The target is a 3-hydroxyacyl-ACP dehydratase from an unclassified Motilimonas, or possibly one domain of it: MTDYPELIHTKIINEHQAELSLTMPTSLRYFDGHFAASPILPGVAQIEFVMFYGRTVLLLDRTFAGMEVIKFQQLIKPDTQIQLDLKFDPSKSKLYFCYHSDQGLHASGRILLS

The starting design is an 88-residue minibinder: GENKFEELKKEAKEFYEEHKELVKKVYDYMLKTGKLNNELDLTSEKEIEEKYKILKKEFKEEFEKDKITLEDFKLILFIVYFFGPNLN

Co-folded model of the target and the binder:
Amino acid sequence: MTDYPELIHTKIINEHQAELSLTMPTSLRYFDGHFAASPILPGVAQIEFVMFYGRTVLLLDRTFAGMEVIKFQQLIKPDTQIQLDLKFDPSKSKLYFCYHSDQGLHASGRILLS
Amino acid sequence: GENKFEELKKEAKEFYEEHKELVKKVYDYMLKTGKLNNELDLTSEKEIEEKYKILKKEFKEEFEKDKITLEDFKLILFIVYFFGPNLN
Repeated sequence: MTDYPELIHTKIINEHQAELSLTMPTSLRYFDGHFAASPILPGVAQIEFVMFYGRTVLLLDRTFAGMEVIKFQQLIKPDTQIQLDLKFDPSKSKLYFCYHSDQGLHASGRILLS
Repeated sequence: GENKFEELKKEAKEFYEEHKELVKKVYDYMLKTGKLNNELDLTSEKEIEEKYKILKKEFKEEFEKDKITLEDFKLILFIVYFFGPNLN
């Protein structure tokens, strides 16, 4: 079992913005569950990864304070190649995120940090 | 803030333990049919109500048996999309 995606590539746009290429390996602990044979990546994992990469890639030193405008458009399945775009707005202390792939938009939202 | 999130997670866990057969059926249906691959904003009451009407019709007998309300359906969507069945 692993706790985080496989990070394939990181593109730093500026000190507040990055674009990440990820794979969601079947060994992720979030795929272990009681649902049928086709597990999906739950939203809590998606938020956890946004926070993790916000800390490790954007070097944010802030804590989770809430979330808003959370949209799910498509499921994220095991072994999916996924792009994660991150943008931090320091004036509002909000971390914007977007998960997308060659199939389109998967999820988006914003995390309130303090 | 954090207490509200933990309260929602606790409520979802209790609901799942009481209604897990229905939640599993809804999950399997959504996956098999792709009907919930369309956009769903978990913060949008309108979108949740639209999904409720569709699934209430599809699972009429199960929803009637378990007396599933719109508020209960919100918990189903949070379990399927956000918390997952593990709820740890």

The site includes a target loop bearing His34 and Phe35, a helix carrying Gly43, Val44 and Ile47, and a stretch from Met67 to Leu75. At the start, the binder's first helix rests against Phe35, its fourth helix meets the target helix, and a binder loop runs alongside Lys71, Phe72 and Gln73. Every structure and outcome here is a computational prediction, and none comes from an experiment. Each step mutates the current lead, the best design so far.

Problem: How does F83R affect this binder?

Solution: It probably underperforms the starting design. Binder Phe83, in the fourth helix, only grazes target Pro42 and Val44. With arginine, no reliable complex emerges. A charge may be unwelcome beside these nonpolar residues, or the ring may support the binder's fold.

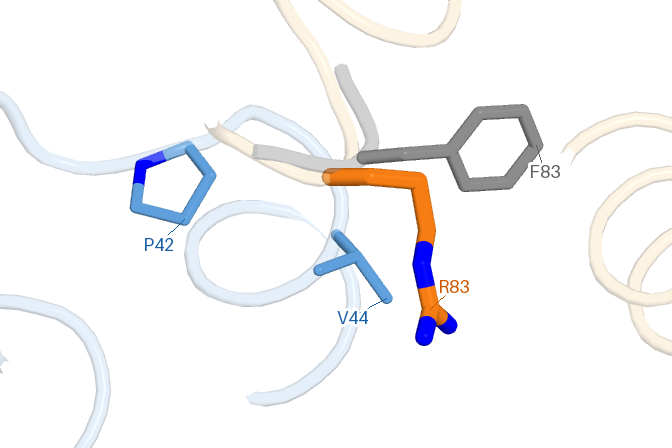
F83R beside target Pro42 and Val44, with the old side chain gray, the new one orange and target residues blue. These views use one predicted model apiece and draw its polar contacts as dashes; only those that persist from model to model count as bonds in the text.

Problem: Can F82L be regarded as beneficial?

Solution: No, it is predicted to be detrimental. Binder Phe82, also in the fourth helix, makes backbone hydrogen bonds with target Gly43 and Val44 and packs against both, plus Ile47, Met67 and Phe72. The leucine variant finds no convincing placement, perhaps because a shorter, branched side chain fills this hydrophobic patch poorly.

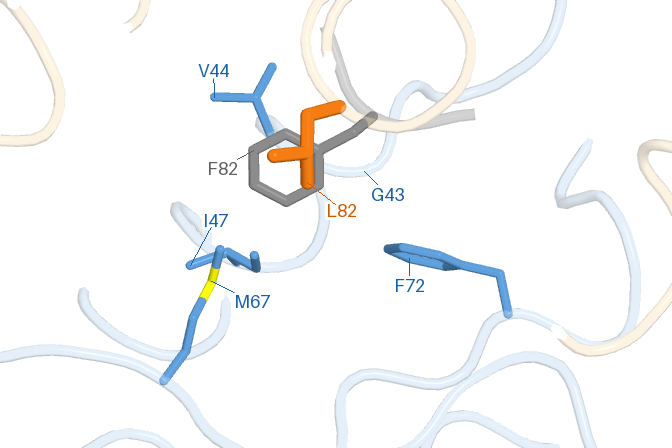
F82L with target Gly43, Val44, Ile47, Met67 and Phe72.

Problem: Is the K24Y/N38Q variant a stronger binder or a weaker one?

Solution: A stronger one, by prediction, and it becomes the current lead. In the binder's first helix, Lys24 only brushes target His34, whereas Tyr24 packs against Phe35, a natural partner for an aromatic ring. Binder loop residue 38 skims target Phe72 and Gln73 both before and after, while neighbouring Asn37 gains a hydrogen bond to the target's Leu75 backbone. The two mutations arrive together, so neither can claim the credit.

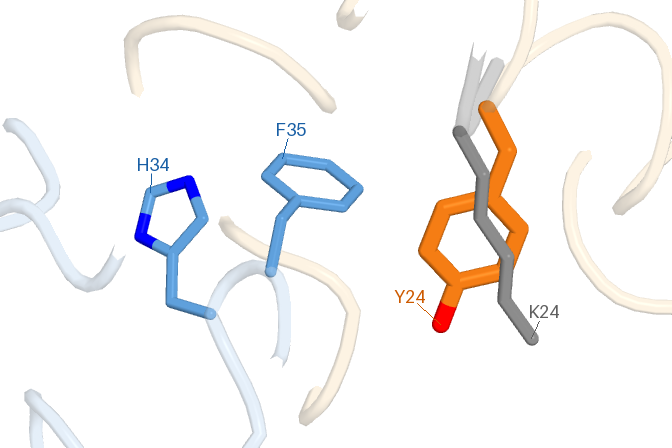
K24Y with target His34 and Phe35.

Problem: Does F82M make the binder stick better?

Solution: No, predicted binding gets worse. Binder Met82 keeps both backbone hydrogen bonds but trades target Ile47 for Phe72, and binder Val23 loses touch with target Phe35. A flexible chain may fill the space less snugly than a ring.

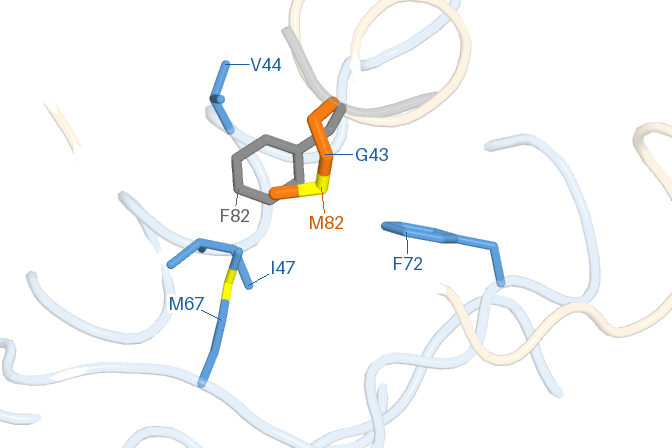
F82M among target Gly43, Val44, Ile47, Met67 and Phe72.

Problem: Should we expect L40F to boost binding?

Solution: Yes, a boost is likely, and the mutation is carried forward. Binder loop residue 40 makes the same backbone hydrogen bond with target Phe72 either way. The gain appears nearby, where binder Thr43 now hydrogen-bonds to the target's Ile70 backbone. The larger side chain may help by settling the loop's shape.

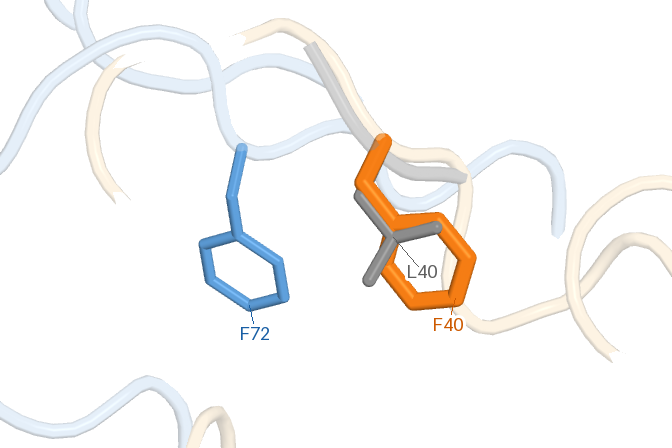
L40F beside target Phe72.

Problem: In what direction, if any, does F82M move binding now that the binder carries Phe40?

Solution: Predicted binding stays about level, and the current lead keeps Phe82. Methionine again preserves the backbone bonds and loses target Ile47, while binder Phe83 now packs on target Val44. The cost of methionine seems to depend on the rest of the design.

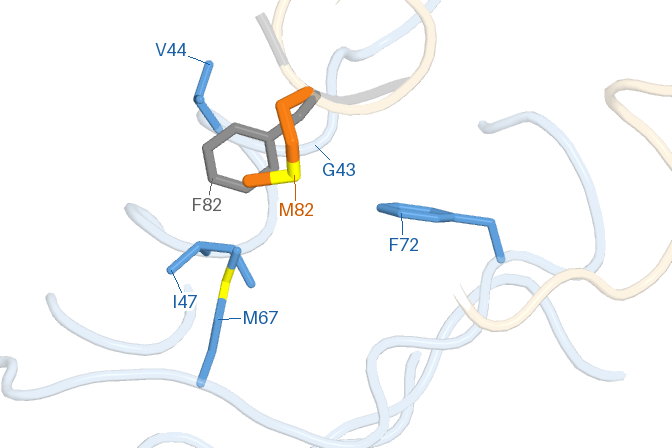
F82M with target Gly43, Val44, Ile47, Met67 and Phe72.

Problem: How does D41R compare with the current lead?

Solution: It probably falls far short. Binder loop residue Asp41 lies against target Val69 and Lys71 and hydrogen-bonds to the Ile70 backbone. The arginine variant yields no trustworthy complex. A long, positive side chain plausibly disrupts that close fit and repels Lys71.

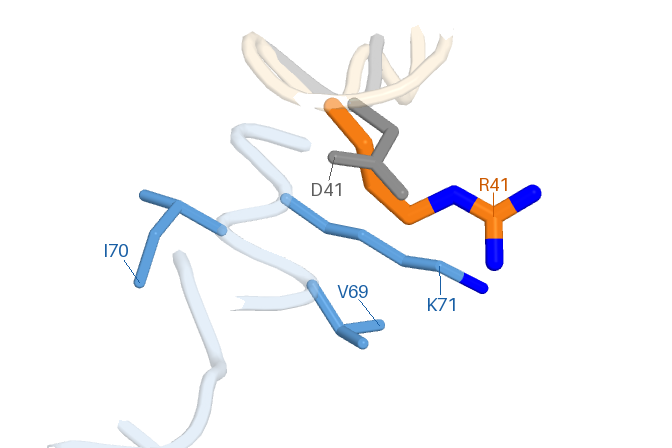
D41R, overlaid on the earlier design's pose, with target Val69, Ile70 and Lys71.

Problem: Does N37L benefit engagement of the target?

Solution: No, it is predicted to be highly detrimental. Binder loop residue Asn37 packs on target Leu75 and hydrogen-bonds to its backbone. Leucine is similar in size but has no amide for such bonding, which may be why the variant cannot be placed with confidence.

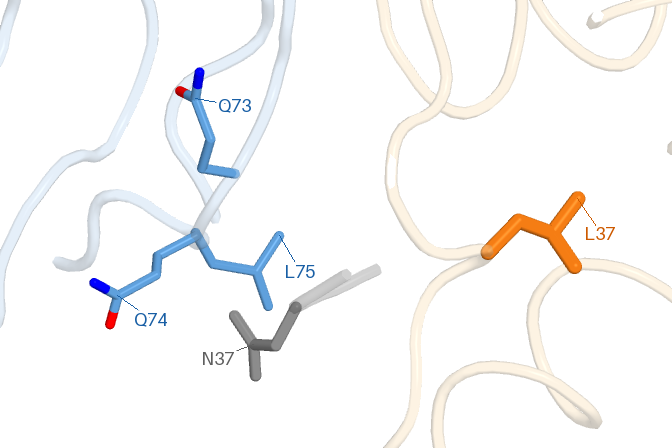
N37L, overlaid on the earlier design's pose, with target Gln73, Gln74 and Leu75.

Problem: Which describes Y24L/N37A, stronger or weaker?

Solution: Much weaker, as modelled. Binder Leu24 still packs on target Phe35, but Ala37 loses the hydrogen bond and only brushes target Gln73, Gln74 and Leu75. Losing the amide is a reasonable suspect given the previous step, though this pair cannot isolate it.

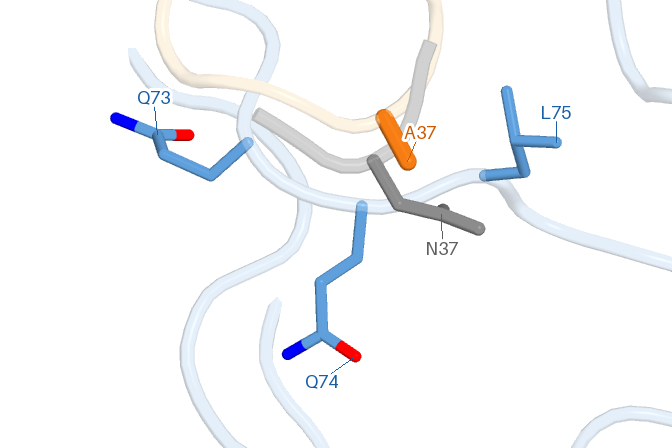
N37A near target Gln73, Gln74 and Leu75.

Problem: Does F5T/F82I help the binder hold on?

Solution: No, predicted binding is far worse. In the binder's first helix, Phe5 grazes target Val44, and its replacement grazes Phe64. Binder Ile82 keeps the backbone bonds but gives up target Ile47 and Met67 while reaching Phe72. Two large hydrophobic rings disappear at once, and either loss could matter.

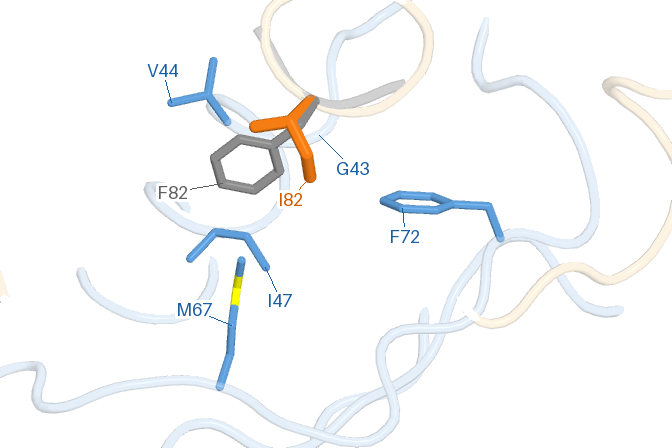
F82I with target Gly43, Val44, Ile47, Met67 and Phe72.

Problem: Is a boost likely from E2D/F82L?

Solution: No, expect a decline. Near the start of the binder's first helix, Asp2 packs on target Phe64, which Glu2 scarcely reaches. Binder Leu82 keeps the backbone bonds but packs only on target Gly43, losing Val44, Ile47 and Met67. That fits leucine's earlier showing, although the effect of E2D is not separated here.

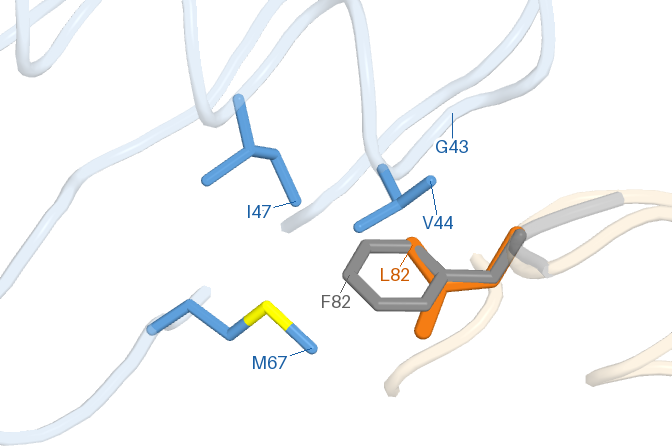
F82L with target Gly43, Val44, Ile47 and Met67.

Problem: Which way, if at all, does L36Q move binding?

Solution: Sharply downward, in the prediction. Binder loop residue Leu36 packs on target Leu75, while glutamine makes no lasting contact. Binder Gln38 picks up Leu75, but the loop loses the backbone-directed hydrogen bonds of Asn37 and Thr43, along with Glu39's salt bridge to target Lys71. The leucine pair may anchor the whole loop.

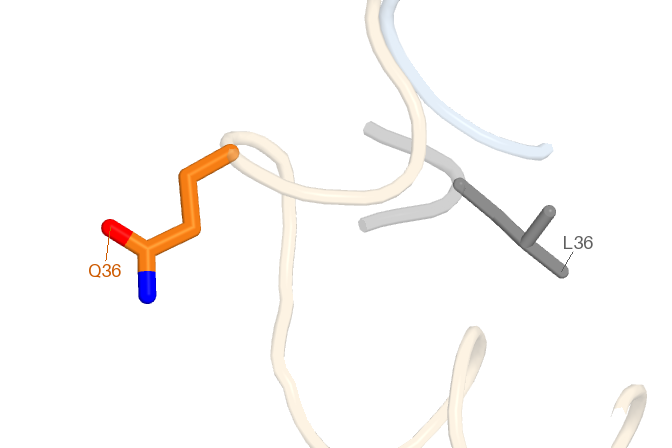
L36Q, with the old binder overlaid on the new pose and no target residue close enough to draw.

Problem: How does F82Q measure up against the current lead?

Solution: It probably performs far worse. Binder Phe82 covers target Gly43, Val44, Ile47 and Met67, and with glutamine no dependable arrangement is found. Burying a polar amide among these nonpolar groups would likely cost it its bonds to water with little in return.

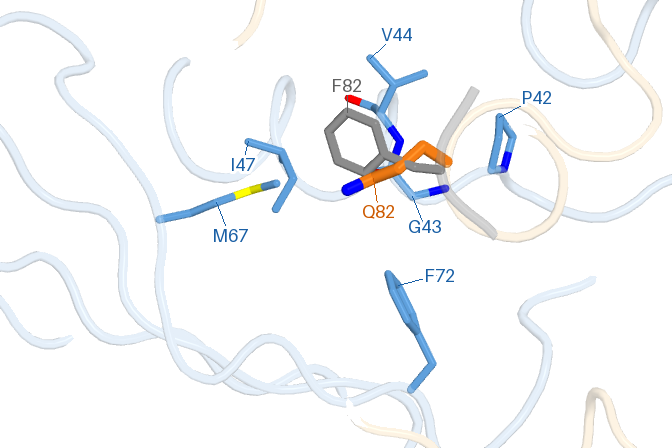
F82Q with target Pro42, Gly43, Val44, Ile47, Met67 and Phe72.

Problem: Can E11K be counted as beneficial?

Solution: Yes, it is predicted to help, and it joins the current lead. Position 11, in the binder's first helix, has no persistent target contact as either residue. Elsewhere, binder Glu39 gains a hydrogen bond to target Gln73. The contacts do not explain how this charge reversal acts.

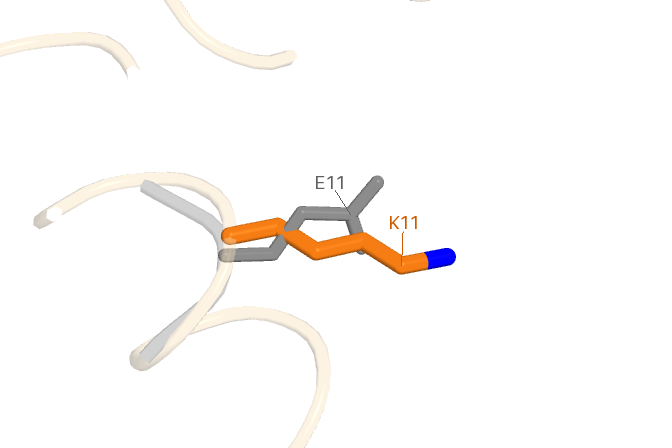
E11K, with no target residue close enough to draw.

Problem: Is the E7K variant stronger or weaker?

Solution: Neither; it is expected to bind about equally, and Glu7 stays. This is the same charge reversal one turn earlier in the binder's helix, again without steady target contact. Added positive charge therefore does not seem to be a general recipe.

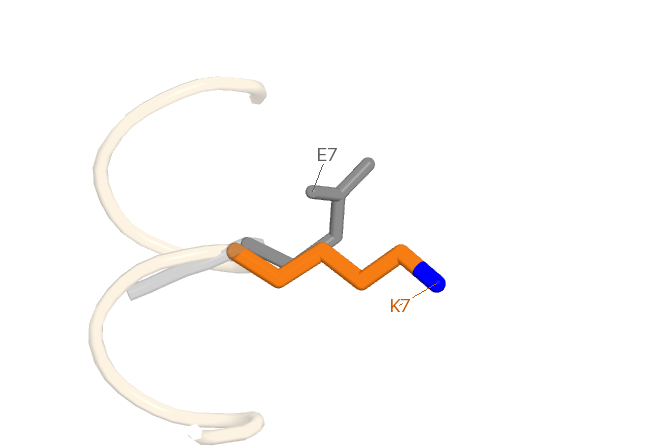
E7K, with no target residue close enough to draw.

Problem: Does Q38D tighten the binder's grip?

Solution: No, predicted binding becomes much worse. Binder Gln38 by now shares a backbone hydrogen bond with target Gln73, whereas Asp38 only skims Phe72 and Gln73. Binder Glu39 also loses its bond to Gln73. A short, charged side chain may bend the loop out of alignment.

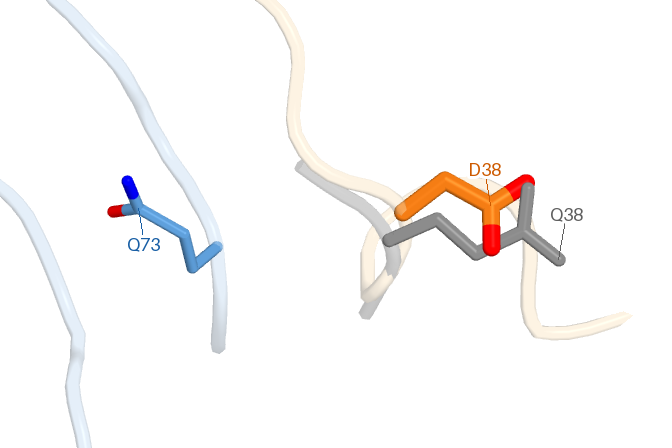
Q38D beside target Gln73.

Problem: Should we expect a gain from E39D?

Solution: No, expect a steep decline. Binder loop residue Glu39 forms a salt bridge with target Lys71 and both packs on and hydrogen-bonds to Gln73. Aspartate keeps the salt bridge but loses Gln73, and binder Phe40 and Thr43 lose their bonds to the target's Phe72 and Ile70 backbones. With one methylene fewer, reaching the lysine may pull the loop askew.

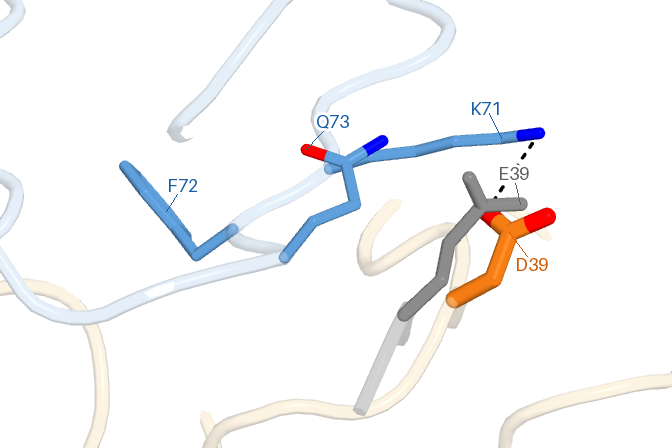
E39D with target Lys71, Phe72 and Gln73.

Problem: Where does Y24H take binding?

Solution: Predicted binding stays roughly put, and the current lead keeps Tyr24. That binder tyrosine packs on target His34 and Phe35 and hydrogen-bonds to the His34 backbone. Histidine retains only Phe35, suggesting that the His34 contacts are dispensable.

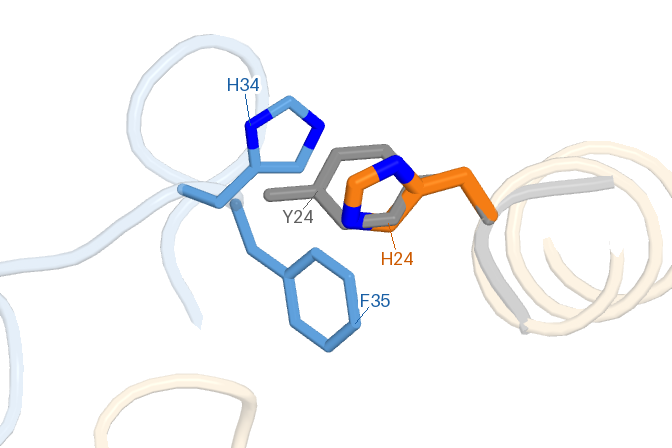
Y24H with target His34 and Phe35.

The best design overall carries K24Y/N38Q/L40F/E11K and is predicted to bind far better than the start, with a confidently modelled interface: GENKFEELKKKAKEFYEEHKELVYKVYDYMLKTGKLNQEFDLTSEKEIEEKYKILKKEFKEEFEKDKITLEDFKLILFIVYFFGPNLN

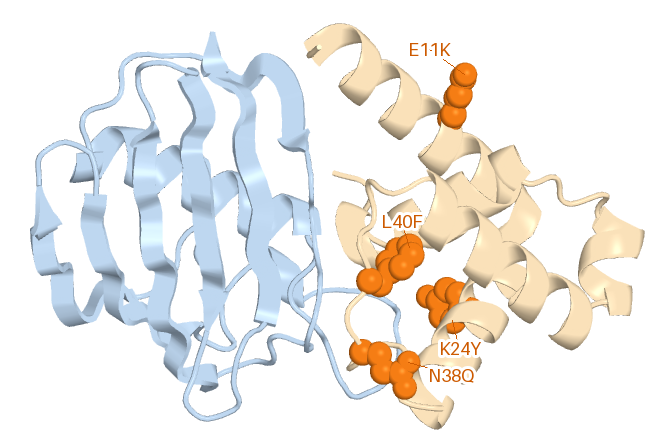
The final complex, with the target pale blue, the binder pale orange and side chains that differ from the start as orange spheres.

What, then, does this target want? The predictions favor a binder loop that lies closely along target Glu68 to Leu75, held by backbone hydrogen bonds from binder Gln38, Phe40 and Leu42 and further bonds from Thr43. That loop does best with hydrophobic Leu36 and the amide of Asn37 at target Leu75, and with acidic Glu39 and Asp41 near target Lys71. Position 39 appears to need glutamate's length as well as its charge, and position 40 prefers phenylalanine to leucine.

At target Gly43, Val44, Ile47 and Met67, the predictions favor a large hydrophobic side chain at binder position 82, ideally phenylalanine, with methionine matching it in only one setting. Target Phe35 is covered by binder Val23, Tyr27, Pro85 and a ring at position 24, either tyrosine or histidine. Binder Lys11 is favored for reasons that remain unclear.

The changes predicted to hurt, and so to avoid, are glutamine at binder position 36, nonpolar residues at 37, aspartate at 38 or 39, arginine at 41 or 83, and branched or polar side chains at 82.